Engineer: The target is a pectinesterase inhibitor domain-containing protein from Erythranthe guttata.

Target sequence: MDDICRQTKNPSLCIAAMNTDPRSRTAALPQLAQITIDTAENTAGQTKIKIHRFVMSEKNPGNRNLYIQCEDLYVDALAALDIAPEDLQQRRYVDLKMKMGLARSGVDRCEAVFMQASPFRKENDFVGILADAVAIMATTLSH

Starting minibinder sequence: MTEEERKRMEARIDELWLLYFEALRRLYTAIIAGASKEIVEAAQAEVDYFQNERHAAIDELARKS

Analyst: Every structure and every effect on binding discussed here is computed, not measured.

Engineer: Rate I13Q with Y20M as a modification to the binder. I13 only grazes target H52 and M56, while Y20 rests on target D72 and V75 and hydrogen-bonds to D76.

Analyst: Very harmful, by prediction. The mutant has no reliable modelled pose. Methionine cannot replace tyrosine's hydrogen bond, which may matter, but the two substitutions cannot be judged separately.

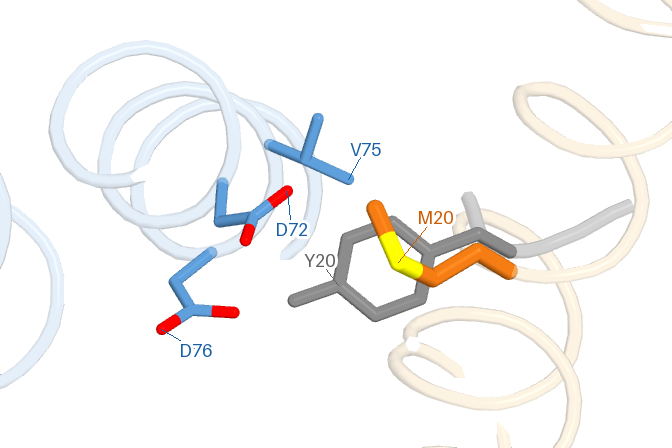
Y20M beside target D72, V75 and D76, with the old side chain gray, the new one orange and target residues blue. Here and below, any dashes link polar atoms that lie close in one sampled model; the description keeps to bonds found in a majority of the models.

Engineer: How do Q51D and I58V alter recognition? Q51 hydrogen-bonds to target D72, and I58 lies against target V55 and I68.

Analyst: Predicted recognition worsens sharply, leaving the binder's placement uncertain. Aspartate may repel target D72, and valine offers less nonpolar surface. Either could be responsible.

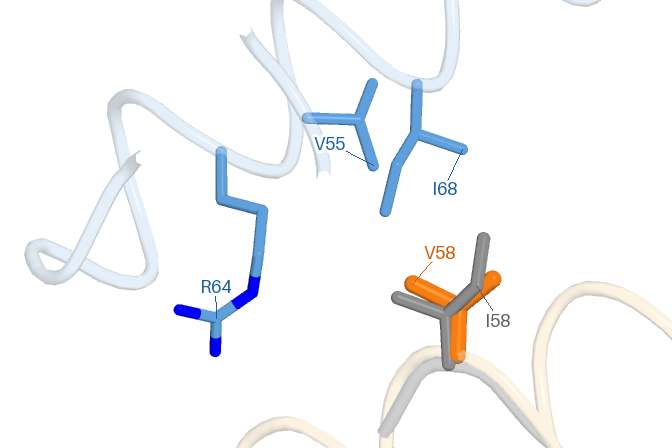
I58V overlaid on the parent's pose, with target V55, R64 and I68.

Engineer: F21 covers target V75, L78, A79 and D82. Is F21V positive, negative or null for affinity?

Analyst: Strongly negative in the prediction, with no dependable complex. Valine is probably too short to span the largely nonpolar patch under the ring.

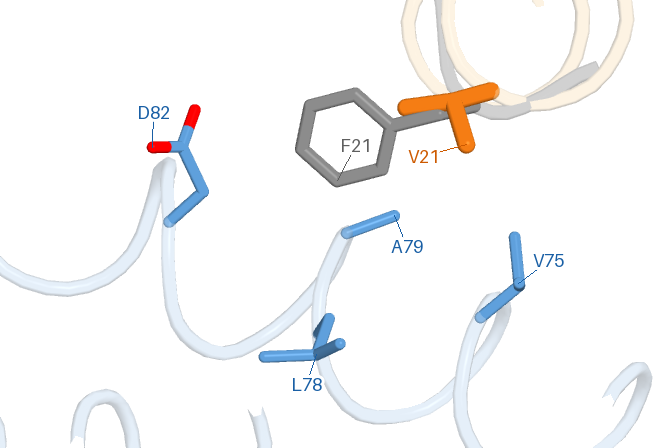
F21V with target V75, L78, A79 and D82.

Engineer: Rate I58A on its own, at the contact with target V55 and I68.

Analyst: Very harmful to predicted binding, and no clear pose emerges. A lone methyl group likely cannot fill the space against those two hydrophobic residues.

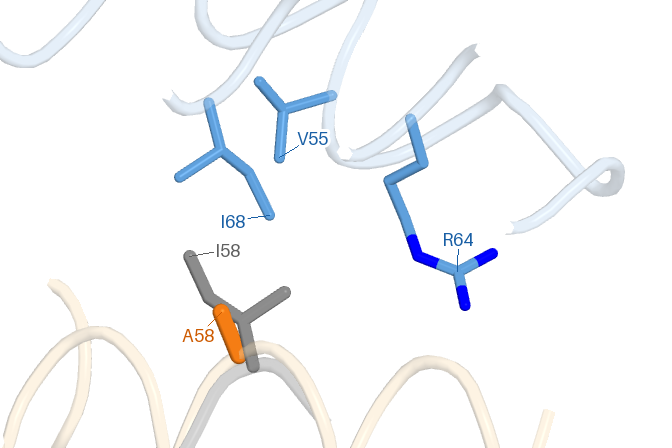
I58A overlaid on the parent's pose, near target V55, R64 and I68.

Engineer: A62 sits against target R64. What does A62E do to recognition?

Analyst: Modelled recognition becomes far worse, with no trustworthy placement. Glutamate might have paired with that arginine, so the contacts don't explain this result.

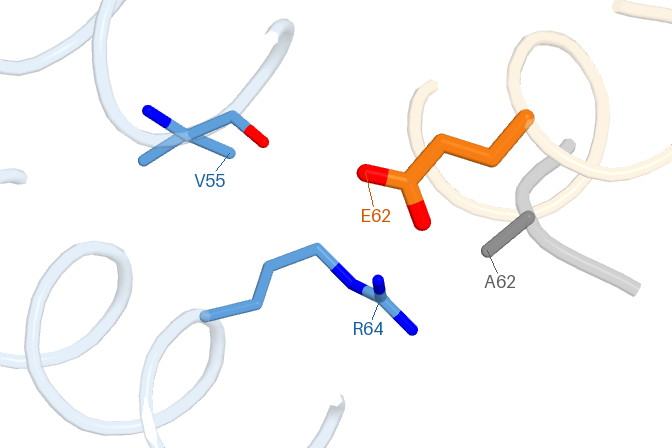
A62E with target V55 and R64.

Engineer: Which way do R6A and R25G move affinity? R6 has no stable target contact, while R25 touches target A79 and I83 and forms a salt bridge with D82.

Analyst: Steeply downward, as computed, and the pose is uncertain. R25G is the likelier cause, since glycine removes those contacts and tends to destabilise helices, but this mutant doesn't isolate it.

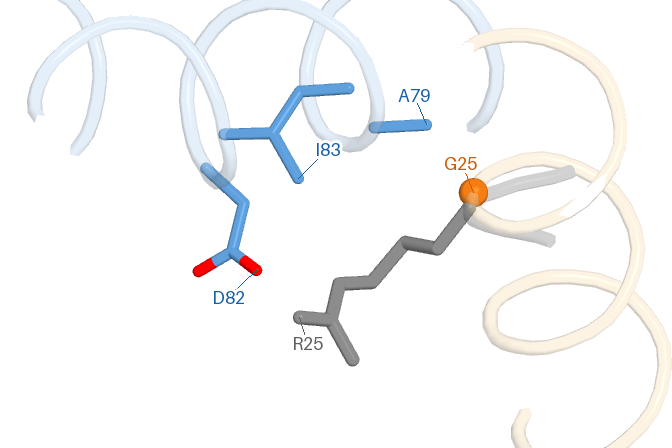
R25G with target A79, D82 and I83.

Engineer: L24 lies over target V75, D76 and A79. Rate L24D.

Analyst: Predicted to be very harmful, with no credible bound arrangement. Aspartate probably repels target D76 while giving up nonpolar contact. The starting design remains the parent sequence.

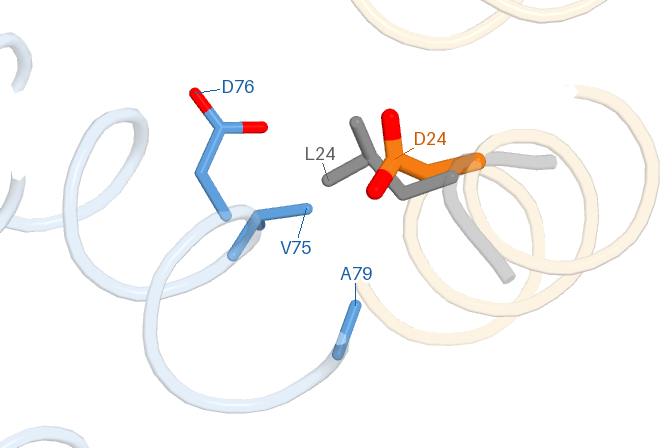
L24D with target V75, D76 and A79.

Engineer: How does recognition change if that same leucine becomes lysine, L24K?

Analyst: Predicted recognition improves greatly, and this mutant becomes the parent sequence. K24 still touches target V75 and A79 and adds a salt bridge to D76, while binder R25 now also rests against target D82. Lysine plausibly suits this mixed surface because its carbon chain covers the nonpolar part and its polar tip meets the acid.

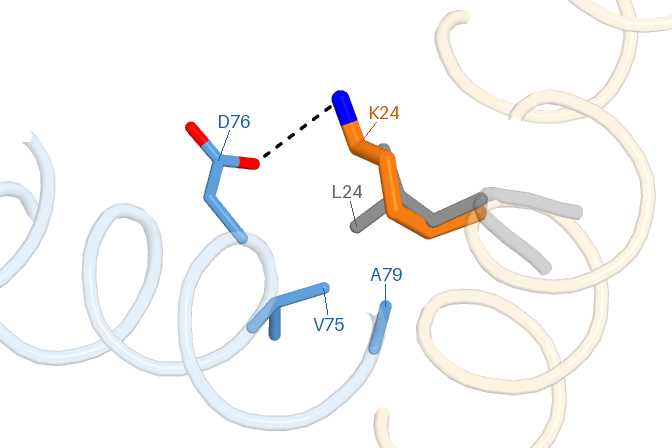
L24K with target V75, D76 and A79.

Engineer: Rate K24Q as positive, negative or null for affinity, given that lysine's bridge to target D76.

Analyst: Null, by prediction, so the parent sequence keeps K24. Q24 touches target V75, D76 and A79. Binder Y28 gains target D76 and binder I32 gains target M98, while binder W17 loses target E71. The salt bridge seems dispensable: a long side chain with a polar, non-acidic end may be enough.

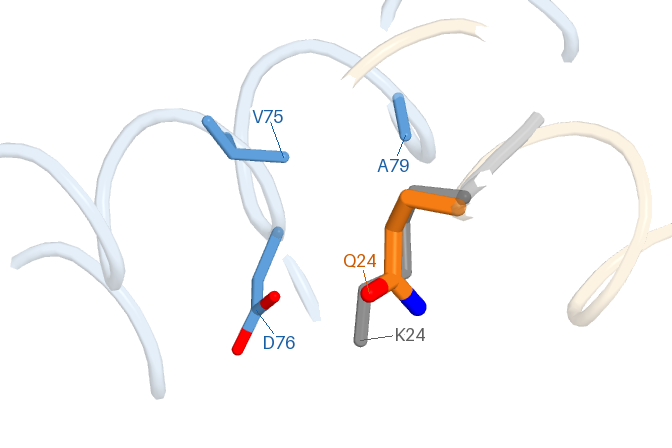
K24Q with target V75, D76 and A79.

Engineer: Y28 nestles against target A79, A80, I83 and L102. How would you rate Y28K?

Analyst: Very harmful to modelled binding. K28 only brushes target D76, A79 and L102. Binder K24 loses target A79, and binder I32 trades target K99 for M98. This hydrophobic patch is probably a poor home for a charged group.

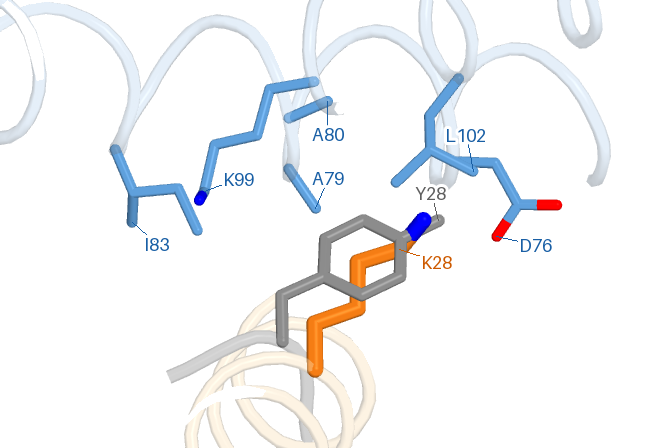
Y28K with target A79, A80, I83 and L102.

Engineer: R25 lies along target A79, D82 and I83, pairing its charge with D82. How does R25K alter recognition?

Analyst: Recognition is predicted to improve, and R25K joins the parent sequence. Lysine keeps the same partners and the salt bridge, and binder I32 picks up target D95. The smaller charged tip may fit more easily, though such similar contacts offer little explanation.

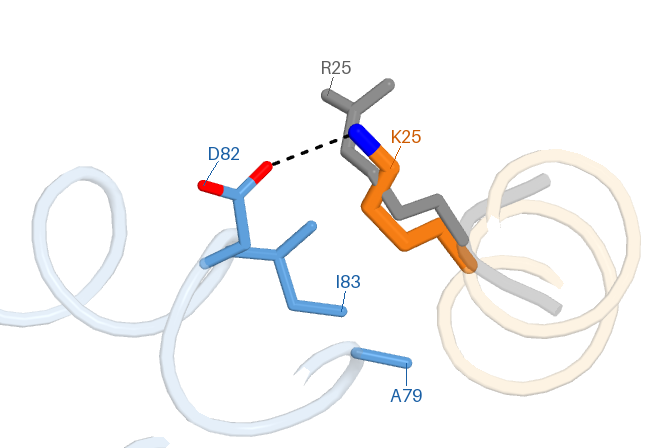
R25K with target A79, D82 and I83.

Engineer: A62 now only skims target R64. Is A62H positive, negative or null?

Analyst: Null for expected affinity, so A62 stays. Histidine hydrogen-bonds to the backbone of target V55 and touches M56 and R64, and binder I13 also settles against target M56. The added contacts may merely repay the cost of drawing a polar ring out of water.

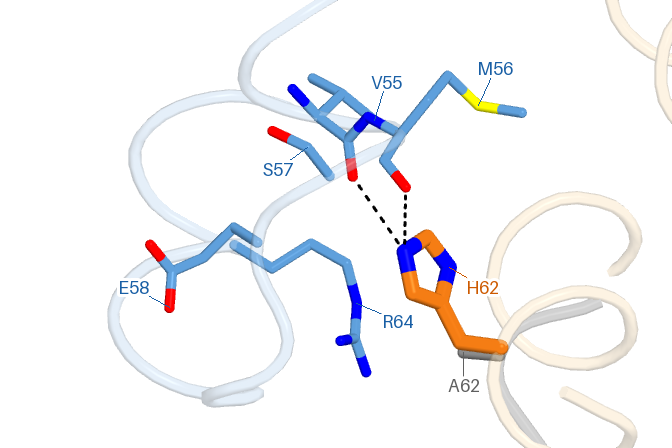
A62H with target V55, M56 and R64.

Engineer: Rate K24Q with Y28R. K24 bridges to target D76 and touches V75 and A79, while Y28 currently meets target D76, A79, A80 and L102.

Analyst: Very harmful, the prediction says. Q24 keeps its nonpolar contacts and hydrogen-bonds to target D76. R28 reaches only target I83 and L102, and binder I32 loses target D95. Since K24Q alone is about neutral in an earlier parent sequence, arginine is the likely cause, echoing lysine's poor fit at position 28.

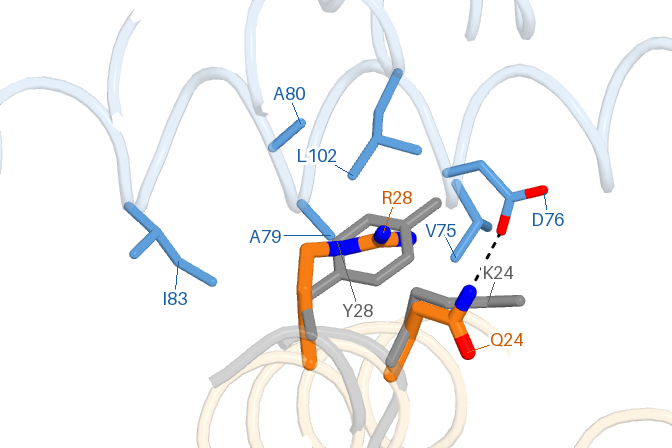
K24Q and Y28R with target V75, D76, A79, A80, I83 and L102.

Engineer: How do F21R and I58V affect recognition? F21 rests on target L78, A79 and D82, and I58 on target V55 and I68.

Analyst: Computed recognition worsens, and neither is kept. R21 forms salt bridges with target E41 and D82 and retains L78 but loses A79. V58 touches only target I68. The new charge pairs may not make up for lost hydrophobic contact, though each substitution's share is unknown.

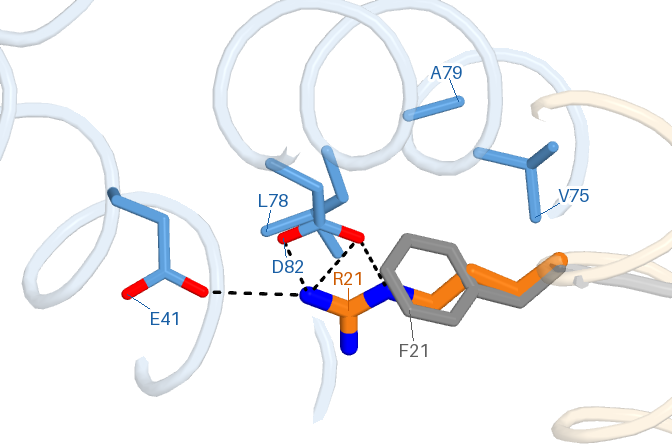
F21R with target E41, L78, A79 and D82.

Engineer: Y20 contacts target D72 and V75, and Y28 contacts target D76, A79, A80 and L102. Rate Y20H with Y28I for affinity.

Analyst: Positive, by prediction, and both enter the parent sequence. H20 touches just target V75. I28 gives up target D76, keeps A79, A80 and L102, and adds I83 and K99. Binder K24 and H55 gain packing against target D76 and D72 respectively. Compact, nonpolar isoleucine may suit the hydrophobic patch better, but the credit belongs to the pair.

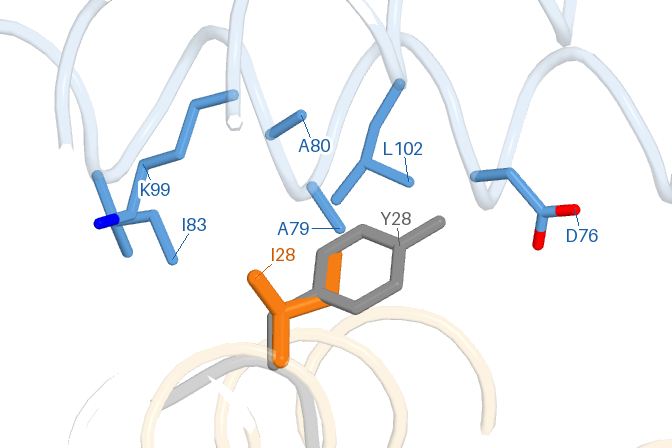
Y28I with target A79, A80, I83, K99 and L102.

Engineer: Rate H20Y with R54N. H20 leans on target V75, and R54 forms salt bridges with target E71 and D72.

Analyst: About neutral for predicted binding, so the parent sequence stands. Y20 touches target D72 and V75 and hydrogen-bonds to D76, while N54 has no lasting contact. Binder W17 gains target D72 and a hydrogen bond to E71 but loses L78. Target V75 meets binder F21 instead of K24, and binder H55 loses packing against target D72. Gains and losses may cancel.

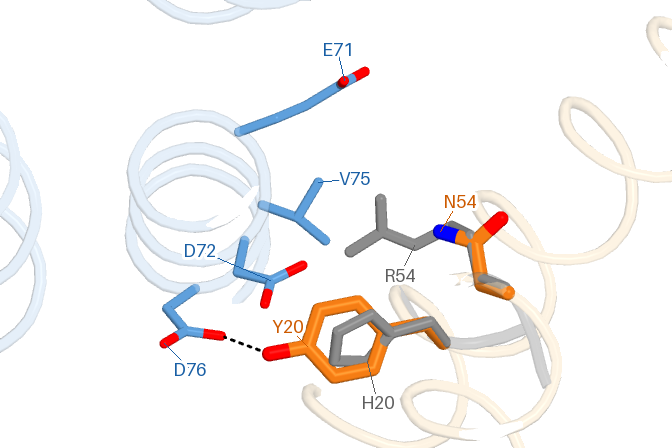
H20Y and R54N with target E71, D72, V75 and D76.

Engineer: W17 spreads across target K48, E71, V75 and L78, and A62 hardly reaches target R64. How do W17H and A62I alter recognition?

Analyst: Modelled recognition is essentially unchanged, and neither carries forward. H17 touches and hydrogen-bonds to target K48, and I62 rests on target R64. Binder K24 loses target V75, and binder I58 loses target V55 and I68. The contacts don't readily explain why so many losses are tolerated.

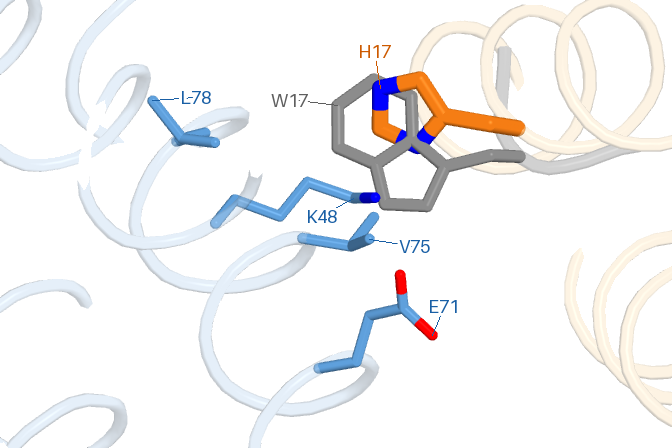
W17H with target K48, E71, V75 and L78.

Engineer: H55 touches target I68 and D72 and hydrogen-bonds to the latter. Is H55K positive, negative or null?

Analyst: Null for predicted affinity, so H55 stays. K55 retains only target I68. Binder D59 gains a salt bridge to target R64, and binder H20 reaches target D72. Binder R54 exchanges its bridge to target D72 for a hydrogen bond to target H52, and binder W17 loses target E71. These polar contacts seem able to rearrange at little cost.

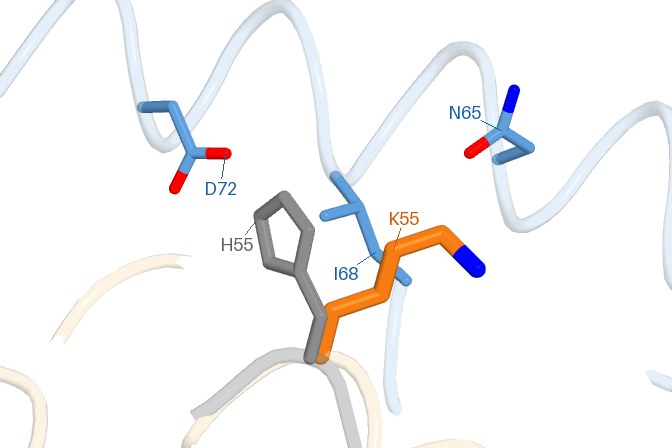
H55K with target N65, I68 and D72.

Engineer: Which design comes out best overall?

Analyst: The one carrying Y20H, L24K, R25K and Y28I. It is predicted to bind far better than the start, and its interface is modelled with confidence.

Its sequence: MTEEERKRMEARIDELWLLHFEAKKRLITAIIAGASKEIVEAAQAEVDYFQNERHAAIDELARKS

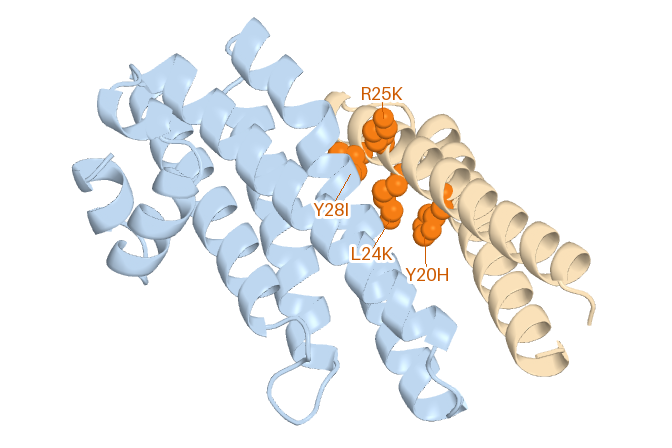
The whole final complex, with the target pale blue, the binder pale orange and side chains that differ from the start as orange spheres.

Engineer: What does this target want from a binder?

Analyst: The predictions favor a first helix that covers the target's nonpolar surface and meets the neighbouring acids with long polar side chains. That means lysine or glutamine at binder position 24, beside target D76, and lysine over arginine at 25, beside target D82. Position 21 favors a large hydrophobic group against target L78 and A79. Position 28 favors an uncharged, hydrophobic one against target A79, A80, I83 and L102, with isoleucine doing best in company with binder H20. Binder W17 and I32 extend this face at either end.

On the second helix, the predictions favor keeping I58 by target V55 and I68. Binder Q51, R54 and H55 meet the acidic patch at target E71 and D72. There is some latitude at 55, and at 17 and 54 within the pairs tried.

They argue against acids at binder positions 24 and 62, positive charge at 28, and shrinking 21 or 58. Glycine at 25 and aspartate at 51 are also suspect, though each appears only in a double mutant. An extra salt bridge or hydrogen bond does not by itself mean better predicted binding.